# A nanobody on a helical repeat protein: reading the interface side chain by side chain

The target is a tetratricopeptide repeat protein from Bacteroidota, and the sequence used here may be a single domain of it. Such repeats are built from paired helices.

Target sequence: MKSSIQILALTALQLMFIHSFAQDWQYYDSLSVQNQLNNEWDAAIENAEKALQLVEEKFGVNDTTYANACYVLGLIYRKIGDYKLAKEYYSKTKVIRENLLGKENHSYAEICNGLALLN

The binder is a nanobody, a single antibody domain that meets its target mainly through three loops, CDR1, CDR2 and CDR3, held on a framework. Residues are numbered sequentially along each chain.

Starting binder sequence: EVQLVESGGGLVQPGGSLRLSCAASGVTSDIILMGWFRQAPGKGREFVATHPGPSYGGRTNYADSVKGRFTISRDNAGNSVYLQMNSLRAEDTAVYYCLFVLRGSGGQPGYTFYWGQGTQVTVSS

Co-folded model of the target and the binder:
Amino acid sequence: MKSSIQILALTALQLMFIHSFAQDWQYYDSLSVQNQLNNEWDAAIENAEKALQLVEEKFGVNDTTYANACYVLGLIYRKIGDYKLAKEYYSKTKVIRENLLGKENHSYAEICNGLALLN
Amino acid sequence: EVQLVESGGGLVQPGGSLRLSCAASGVTSDIILMGWFRQAPGKGREFVATHPGPSYGGRTNYADSVKGRFTISRDNAGNSVYLQMNSLRAEDTAVYYCLFVLRGSGGQPGYTFYWGQGTQVTVSS
């Protein structure tokens, strides 16, 4: 009886401890901003990719939050001159914004302009 | 419109202290990050310190050159950011700029940068 209670309590504490150290997508998104400000482009990409992964896990890919996380990566790749990857992320963003927000939405116009500027 | 008001710069001798303040008004979205950058004569703007906004986890970060001497902090509401600068050195002489980074519309990924006008810090005997 006492050992079973102690085992359950320790497991619950271990799970709460693990959760208290878990970082959400906002943390990595903010680190990516800091990296960009310091011209640390490899770290900016790594942190923005982690943010995108966590956004996907939380919201799925058919979601405007996911589309905006893709857009952030597109902007980073454009800034470092990787226009192929910038276009790939912008194209993902465009499809999702069209499907969820429609062609009359200002966010859809934004990504269409971004794609036009890459060509 | 977002307005940033910086204060606390000035002339100080080596080993002295200064406290910089930056107050934001007109903030209508979440603040992701607050920070301080500096620009010495003839050099580019360099990172000094950042602090997460009040609704975000994470930690403060410092440039190696200021670690242990400078402390970034904010008020509870997160509309003001401070830089306590101790043990000042000649190489700390620069214009110091505060930065507020606001979350995109509707809490989405994406952000807008707002910079202060700068406040001069001069460390000289």

## The starting design

How the starting design sits on the target is uncertain: the modelling gives no placement firm enough to trust, so none of its contacts can be named. Every structure and every effect on binding described here is computed, not measured by experiment, and whether any of these designs really binds is unknown. Each step below edits the working design, which changes only when a variant is predicted to bind better.

## CDR1, CDR2 and the tip of CDR3

Step 1 joins I32→V in CDR1 to Q108→R in CDR3. If I32→V + Q108→R is introduced, the predicted verdict for binding is impairment. Valine is a slightly shorter greasy side chain than isoleucine, while arginine brings length and positive charge in place of neutral glutamine. Neither the old nor the new residues can be placed reliably, so the contacts offer no explanation. The starting design remains the working design.

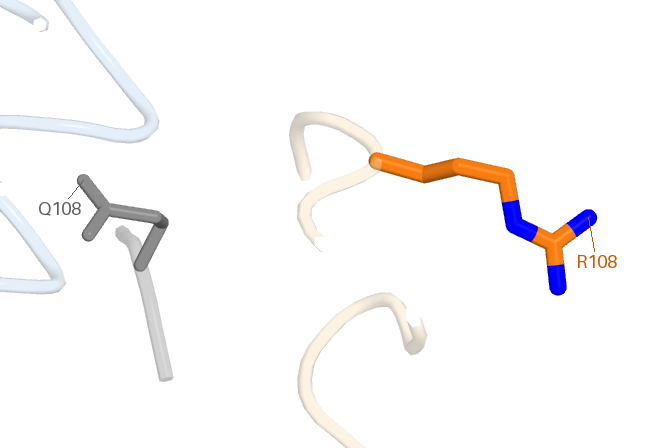
Close-up of Q108→R, with the old side chain in gray and the new one in orange; target residues are colored blue in these views, but none is close enough to be drawn here. Only one of the repeated predictions is pictured each time, with dashes for its possible hydrogen bonds; only those that persist from model to model count as bonds in the text.

Step 2 moves to CDR2 with Y56→E + G57→F. Predicted binding to the target is what is examined, and the result is parity with the working design. In the variant's model, E56 hydrogen-bonds to target S30 and F57 lies against target Y27. Both are sensible pairings, polar with polar and ring with ring, but without a dependable starting pose it is unclear what they replace. The edits are not carried forward.

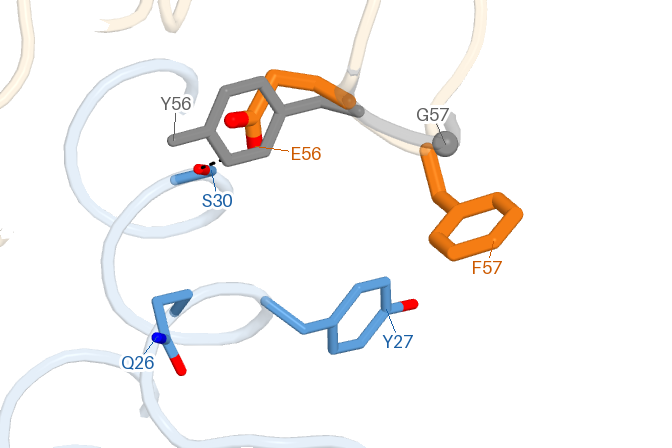
Close-up of Y56→E and G57→F, with target residues Q26, Y27 and S30.

Step 3 is a single edit in CDR2, T50→A, which trims a small polar side chain to a methyl group. Bottom line on T50→A: poorer predicted binding. No trustworthy contact is available for either residue, so the reason stays open. Threonine remains at position 50.

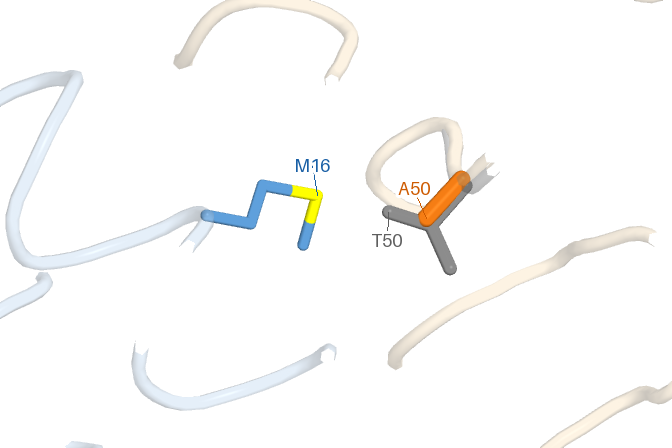
Close-up of T50→A, with target residue M16.

Step 4 pairs L33→V in CDR1 with Q108→R in CDR3. For the L33→V + Q108→R variant, the predicted strength of binding grows. Contacts can now be named: binder V33 rests against target V33 and Q34, and R108 lies along target H106. Valine plausibly suits the greasy patch at target V33, though the edits came together and neither can claim the gain. Both are carried into the working design.

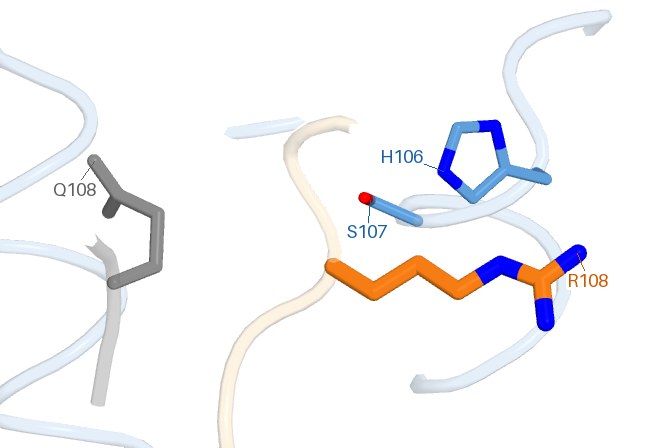
Close-up of Q108→R, with target residues H106 and S107.

## CDR1 and CDR3 across the helices

Step 5 tests I32→P + R108→K. The pair strongly compromises predicted affinity for the target. In the working design, I32 covers target S30 and V33, and R108 lies against target H106; the variant has no reliable pose in which to find either contact. Proline's rigid ring may fit poorly at position 32, but the simultaneous change at 108 leaves the blame undivided. I32 and R108 stay.

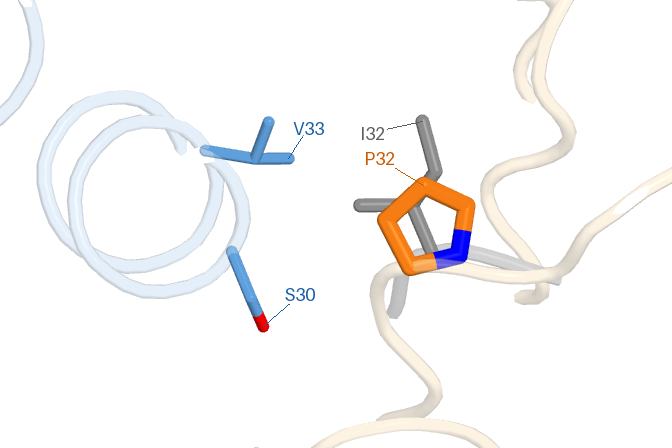
Close-up of I32→P, with target residues S30 and V33.

Step 6 alters neighbors in CDR3, G110→R + Y111→F. If both are introduced, the predicted verdict for binding is impairment. G110 only grazes target Y71, whereas Y111 lies against target V33 and V72. Phenylalanine keeps the ring but drops the polar hydroxyl, and arginine adds bulk and charge where there was no side chain. Either could be at fault, and the variant's uncertain pose does not settle it. The working design is unchanged.

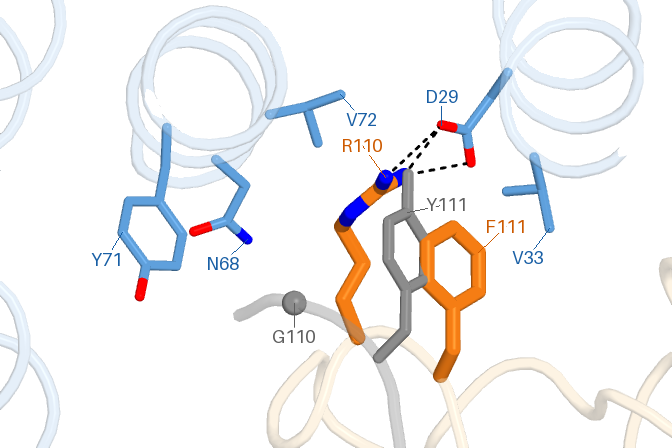
Close-up of G110→R and Y111→F, with target residues D29, V33, N68, Y71 and V72.

Step 7 combines V33→A in CDR1 with L99→M in CDR3. Predicted binding is again what is examined, and the result is a large loss relative to the working design. Binder V33 had covered target V33 and Q34, and L99 had leaned on target L37; neither contact can be confirmed afterward. Alanine is probably too small to fill the space valine occupies, but the contribution of L99→M cannot be separated out. Both original residues are kept.

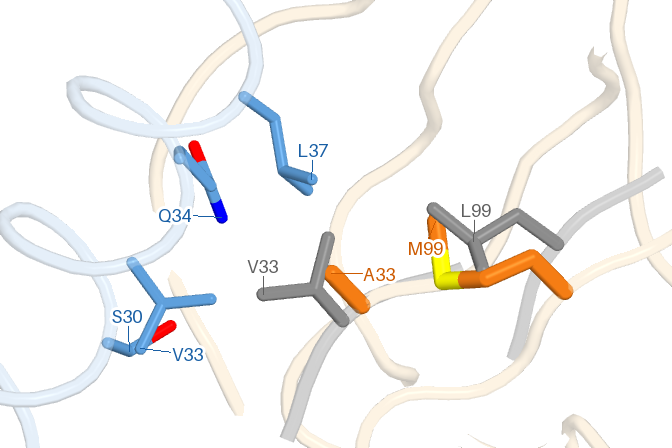
Close-up of V33→A and L99→M, with target residues S30, V33, Q34 and L37.

Step 8 returns to CDR3 with Y111→V alone. Bottom line on Y111→V: much poorer predicted binding. The tyrosine's contacts with target V33 and V72 are no longer found in any dependable pose. Since valine is also greasy, the likelier shortfall is size: it lacks the broad ring that can cover both target residues. Y111 stays.

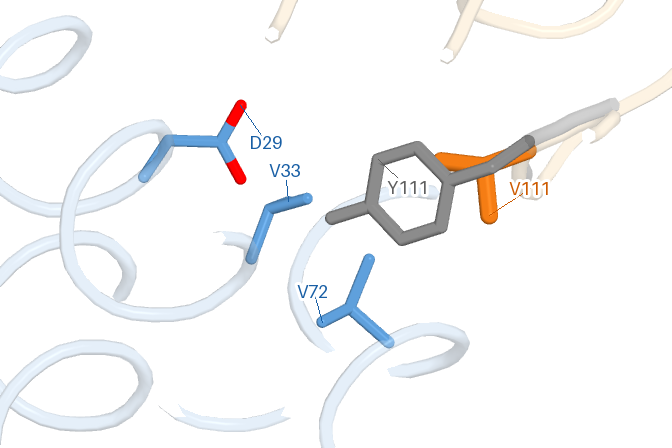
Close-up of Y111→V, with target residues D29, V33 and V72.

Step 9 makes R103→H + F113→V, both in CDR3. For this variant, the predicted strength of binding shrinks. R103 forms a salt bridge with target D29, and F113 lies against target L37; after the edits, neither interaction can be placed with confidence. Histidine is shorter and often uncharged, so it is a weaker partner for an aspartate, while valine offers less surface than phenylalanine. Which matters more is unresolved, and the working design keeps R103 and F113.

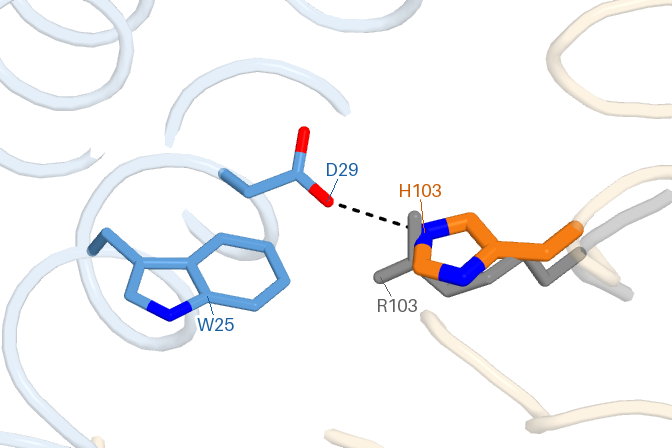
Close-up of R103→H, with target residues W25 and D29.

## CDR2 and the Q34–L37 face

Step 10 brings T50→A in CDR2 together with F113→Y in CDR3. The pair strongly boosts predicted affinity for the target. T50 had only brushed target Q34 and L37, while A50 sits firmly against Q34. Y113 touches L37 more lightly than F113 did, but framework residue F47 now covers L37, N61 reaches Q34, and binder V33 adds S30. The smaller alanine may let this region close up, although T50→A alone was predicted to be worse in the starting design, so its benefit depends on context or on its partner. Both edits join the working design.

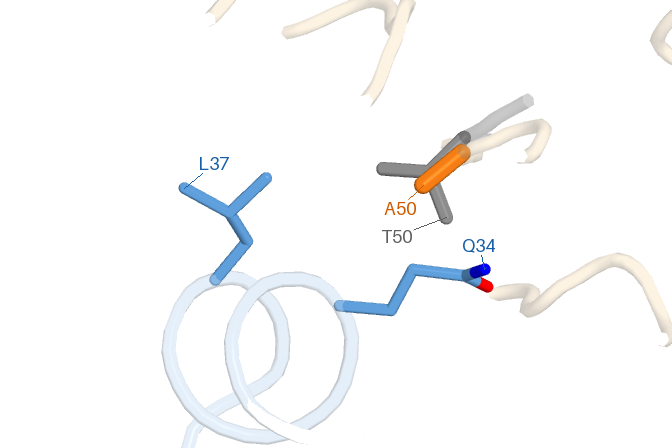
Close-up of T50→A, with target residues Q34 and L37.

Step 11 edits CDR2 at Y56→F + G57→I. If the pair is introduced, the predicted verdict for binding is severe impairment. Y56 had rested on target Q26 and S30, and G57 had skimmed target Y27; the variant has no firm pose that preserves them. Phenylalanine lacks the hydroxyl that may suit these polar neighbors, but the bulky isoleucine beside it is an equal suspect. Y56 and G57 remain.

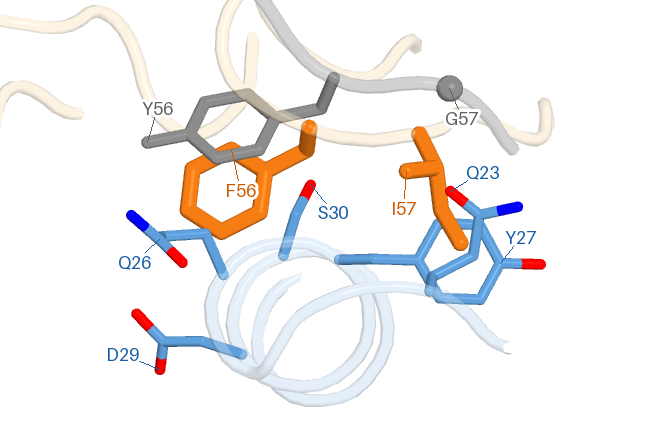
Close-up of Y56→F and G57→I, with target residues Q23, Q26, Y27, D29 and S30.

Step 12 places a pair of aromatic rings at the tip of CDR3, R108→Y + P109→Y. Predicted binding is examined once more, and the result is parity with the working design. Y108 lies against target H106 and E110, where R108 had lightly touched H106 and S107. Y109 keeps N68 and gains a backbone hydrogen bond to E110, but gives up Y71, R97 and S107. Elsewhere, N61 gains a backbone hydrogen bond to Q34 but leaves N38, R103 no longer rests on W25, and Y111 no longer rests on D29. The gains and losses seem to offset each other. R108 and P109 are retained.

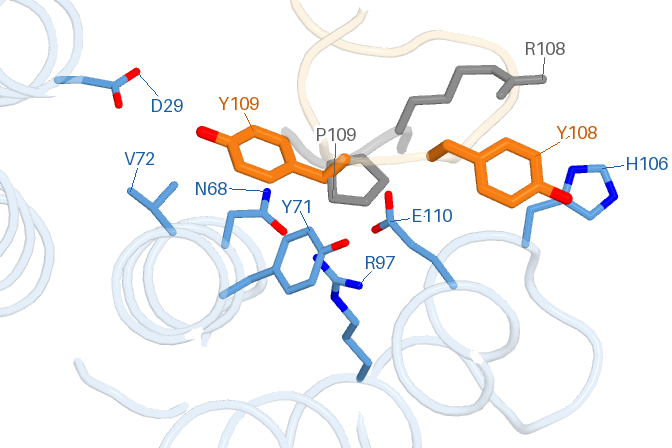
Close-up of R108→Y and P109→Y, with target residues D29, N68, Y71, V72, R97, H106 and E110.

Step 13 tests G57→L by itself. Bottom line on G57→L: poorer predicted binding. Glycine had skimmed target Y27, and leucine does little more, grazing Q23 and Y27. A greasy side chain with so little to cover probably earns nothing here, though the contacts do not show where the loss arises. G57 stays.

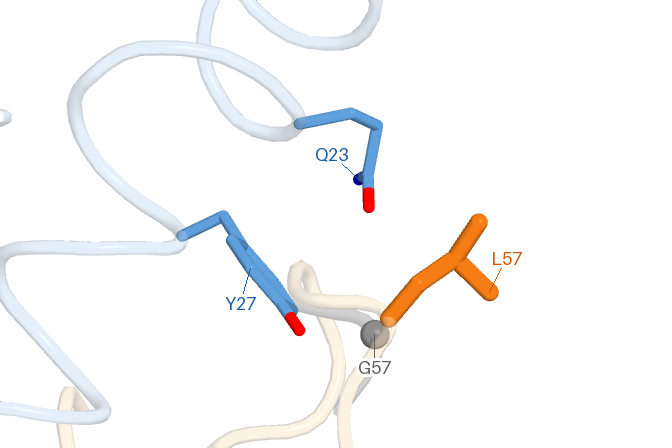
Close-up of G57→L, with target residues Q23 and Y27.

Step 14 tests P52→Y, also in CDR2. For the P52→Y variant, the predicted strength of binding shrinks sharply. P52 only brushes target S30 and Q34, yet replacing it leaves no dependable pose. Tyrosine is much larger, and the likeliest reading is that this spot lacks room for it. The proline is kept.

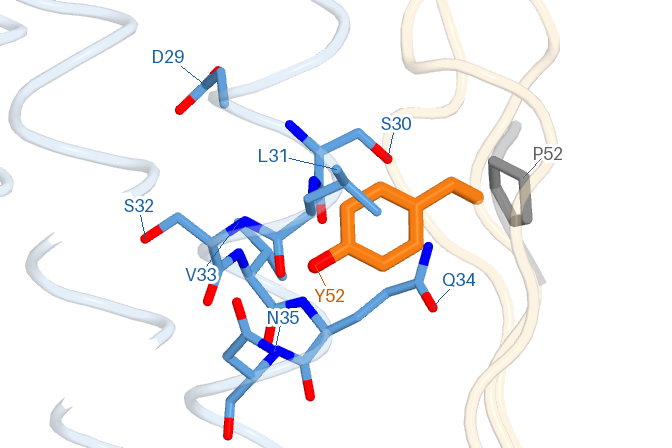
Close-up of P52→Y, with target residues D29, S30, L31, S32, V33, Q34 and N35.

## CDR1 beside Y111 and the CDR3 tip

Step 15 pairs I32→L in CDR1 with Y111→K in CDR3. The combination compromises predicted affinity for the target. L32 keeps the backbone hydrogen bond to target S30 but loses the side-chain packing there. K111 exchanges tyrosine's hydrogen bond to D29 for a salt bridge and still touches V33, but no longer covers V72. The new charge pairing apparently does not repay the lost greasy contact, though either edit could contribute. I32 and Y111 stay.

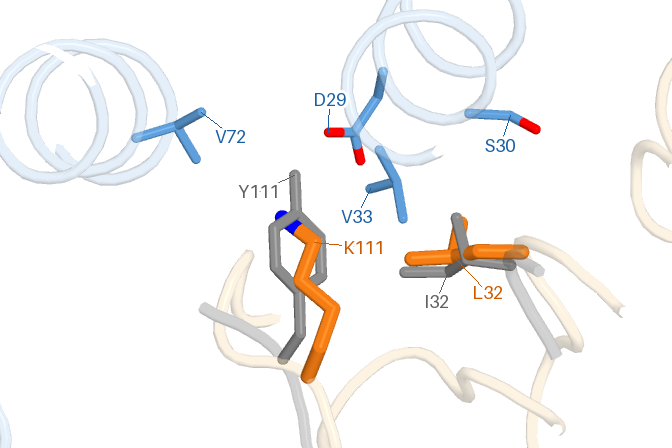
Close-up of I32→L and Y111→K, with target residues D29, S30, V33 and V72.

Step 16 joins V33→T in CDR1 to P109→I in CDR3. If both are introduced, the predicted verdict for binding is severe impairment. Binder V33 had covered target S30, V33 and Q34; P109 had rested on N68, Y71, R97 and S107. None of this can be confirmed in the variant. Threonine is close to valine in size but more polar, a plausible mismatch beside target V33, yet P109→I may share the blame. The working design is unchanged.

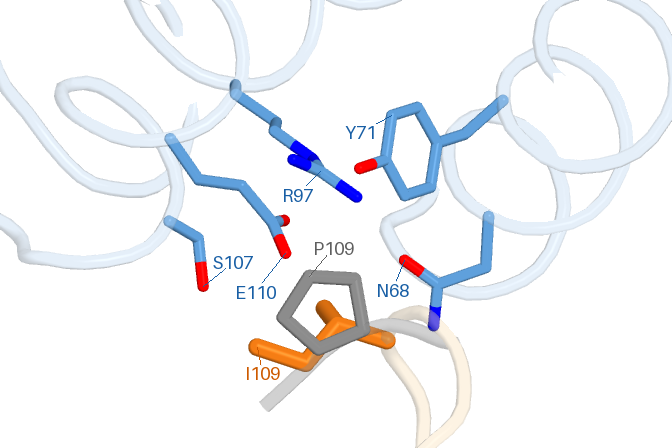
Close-up of P109→I, with target residues N68, Y71, R97, S107 and E110.

Step 17 combines G57→P in CDR2 with Y113→S in CDR3. Predicted binding is what is examined, and the result is a large loss relative to the working design. The contacts at stake are slight, G57 with target Y27 and Y113 with target L37, so they do not account for so large a drop. Proline stiffens the loop and serine removes an aromatic ring, but their effects cannot be told apart. Both original residues stay.

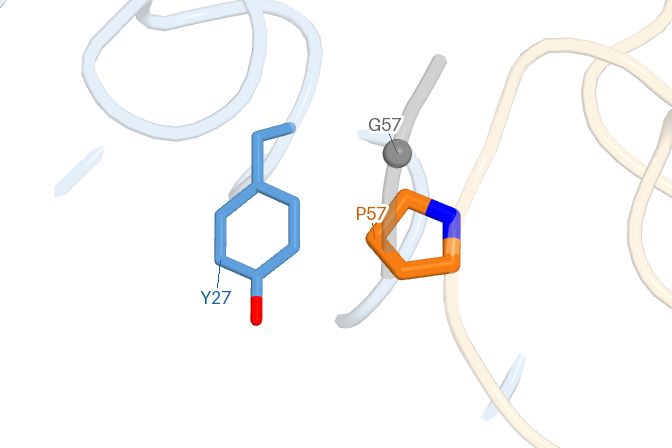
Close-up of G57→P, with target residue Y27.

Step 18 is I32→V alone, in CDR1. Bottom line on I32→V: improved predicted binding. V32 keeps the backbone hydrogen bond and the packing against target S30, and also reaches target V33. N61 gains a backbone hydrogen bond to Q34 while leaving N38. The slightly smaller valine may simply fit better here, although the same edit, paired with Q108→R, was predicted to be worse in the starting design. It is carried forward.

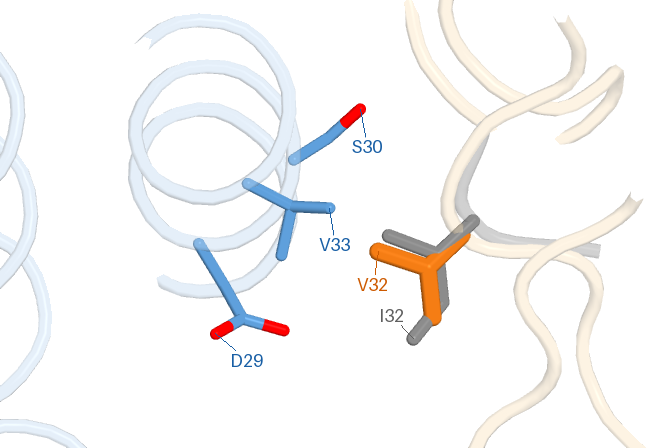
Close-up of I32→V, with target residues D29, S30 and V33.

## The finished interface

The best design overall is the one reached with I32→V. It also carries L33→V, T50→A, Q108→R and F113→Y, and it is predicted to bind far better than the starting design, with a confidently modelled interface.

Final binder sequence: EVQLVESGGGLVQPGGSLRLSCAASGVTSDIVVMGWFRQAPGKGREFVAAHPGPSYGGRTNYADSVKGRFTISRDNAGNSVYLQMNSLRAEDTAVYYCLFVLRGSGGRPGYTYYWGQGTQVTVSS

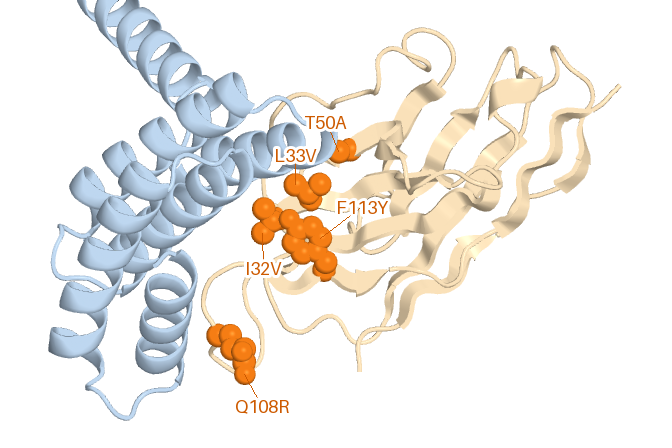
The whole final complex, with the target in pale blue, the binder in pale orange, and the side chains that differ from the start shown as orange spheres.

## What this target wants from a binder

The predictions favor a compact greasy center around target V33, bordered by polar and charged partners. Binder positions 32 and 33 both appear to want valine. At 33, alanine and threonine each came with a large predicted loss, always alongside another edit. At 32, proline and leucine also fared worse in company, while valine helped on its own only in the later design.

Position 111 has the clearest demand: tyrosine, whose ring covers target V33 and V72 while the residue also hydrogen-bonds to D29. Valine alone was much worse, and phenylalanine and lysine lost ground in pairs. Nearby, R103 supplies the positive charge that D29 invites, and histidine, tested with a second edit, did not improve on it.

Around target Q34 and L37, the predictions favor small A50 with greasy F37, F47 and L99 close by. An aromatic residue at 113 looks preferable to valine or serine, though that position was never tested alone. In CDR2, Y56 is worth keeping beside Q26 and S30, P52 should not become a bulky tyrosine, and G57 is best left as glycine, since no replacement brought a predicted gain.

The CDR3 tip is more forgiving. R108 suits the neighborhood of H106, but tyrosines at 108 and 109 together were predicted to do equally well. The broader caution is to avoid shrinking or polarizing the greasy center, to avoid adding bulk where CDR2 only skims the target, and to retest small edits as the design changes, because T50→A and I32→V each changed from unfavorable to favorable in a new setting.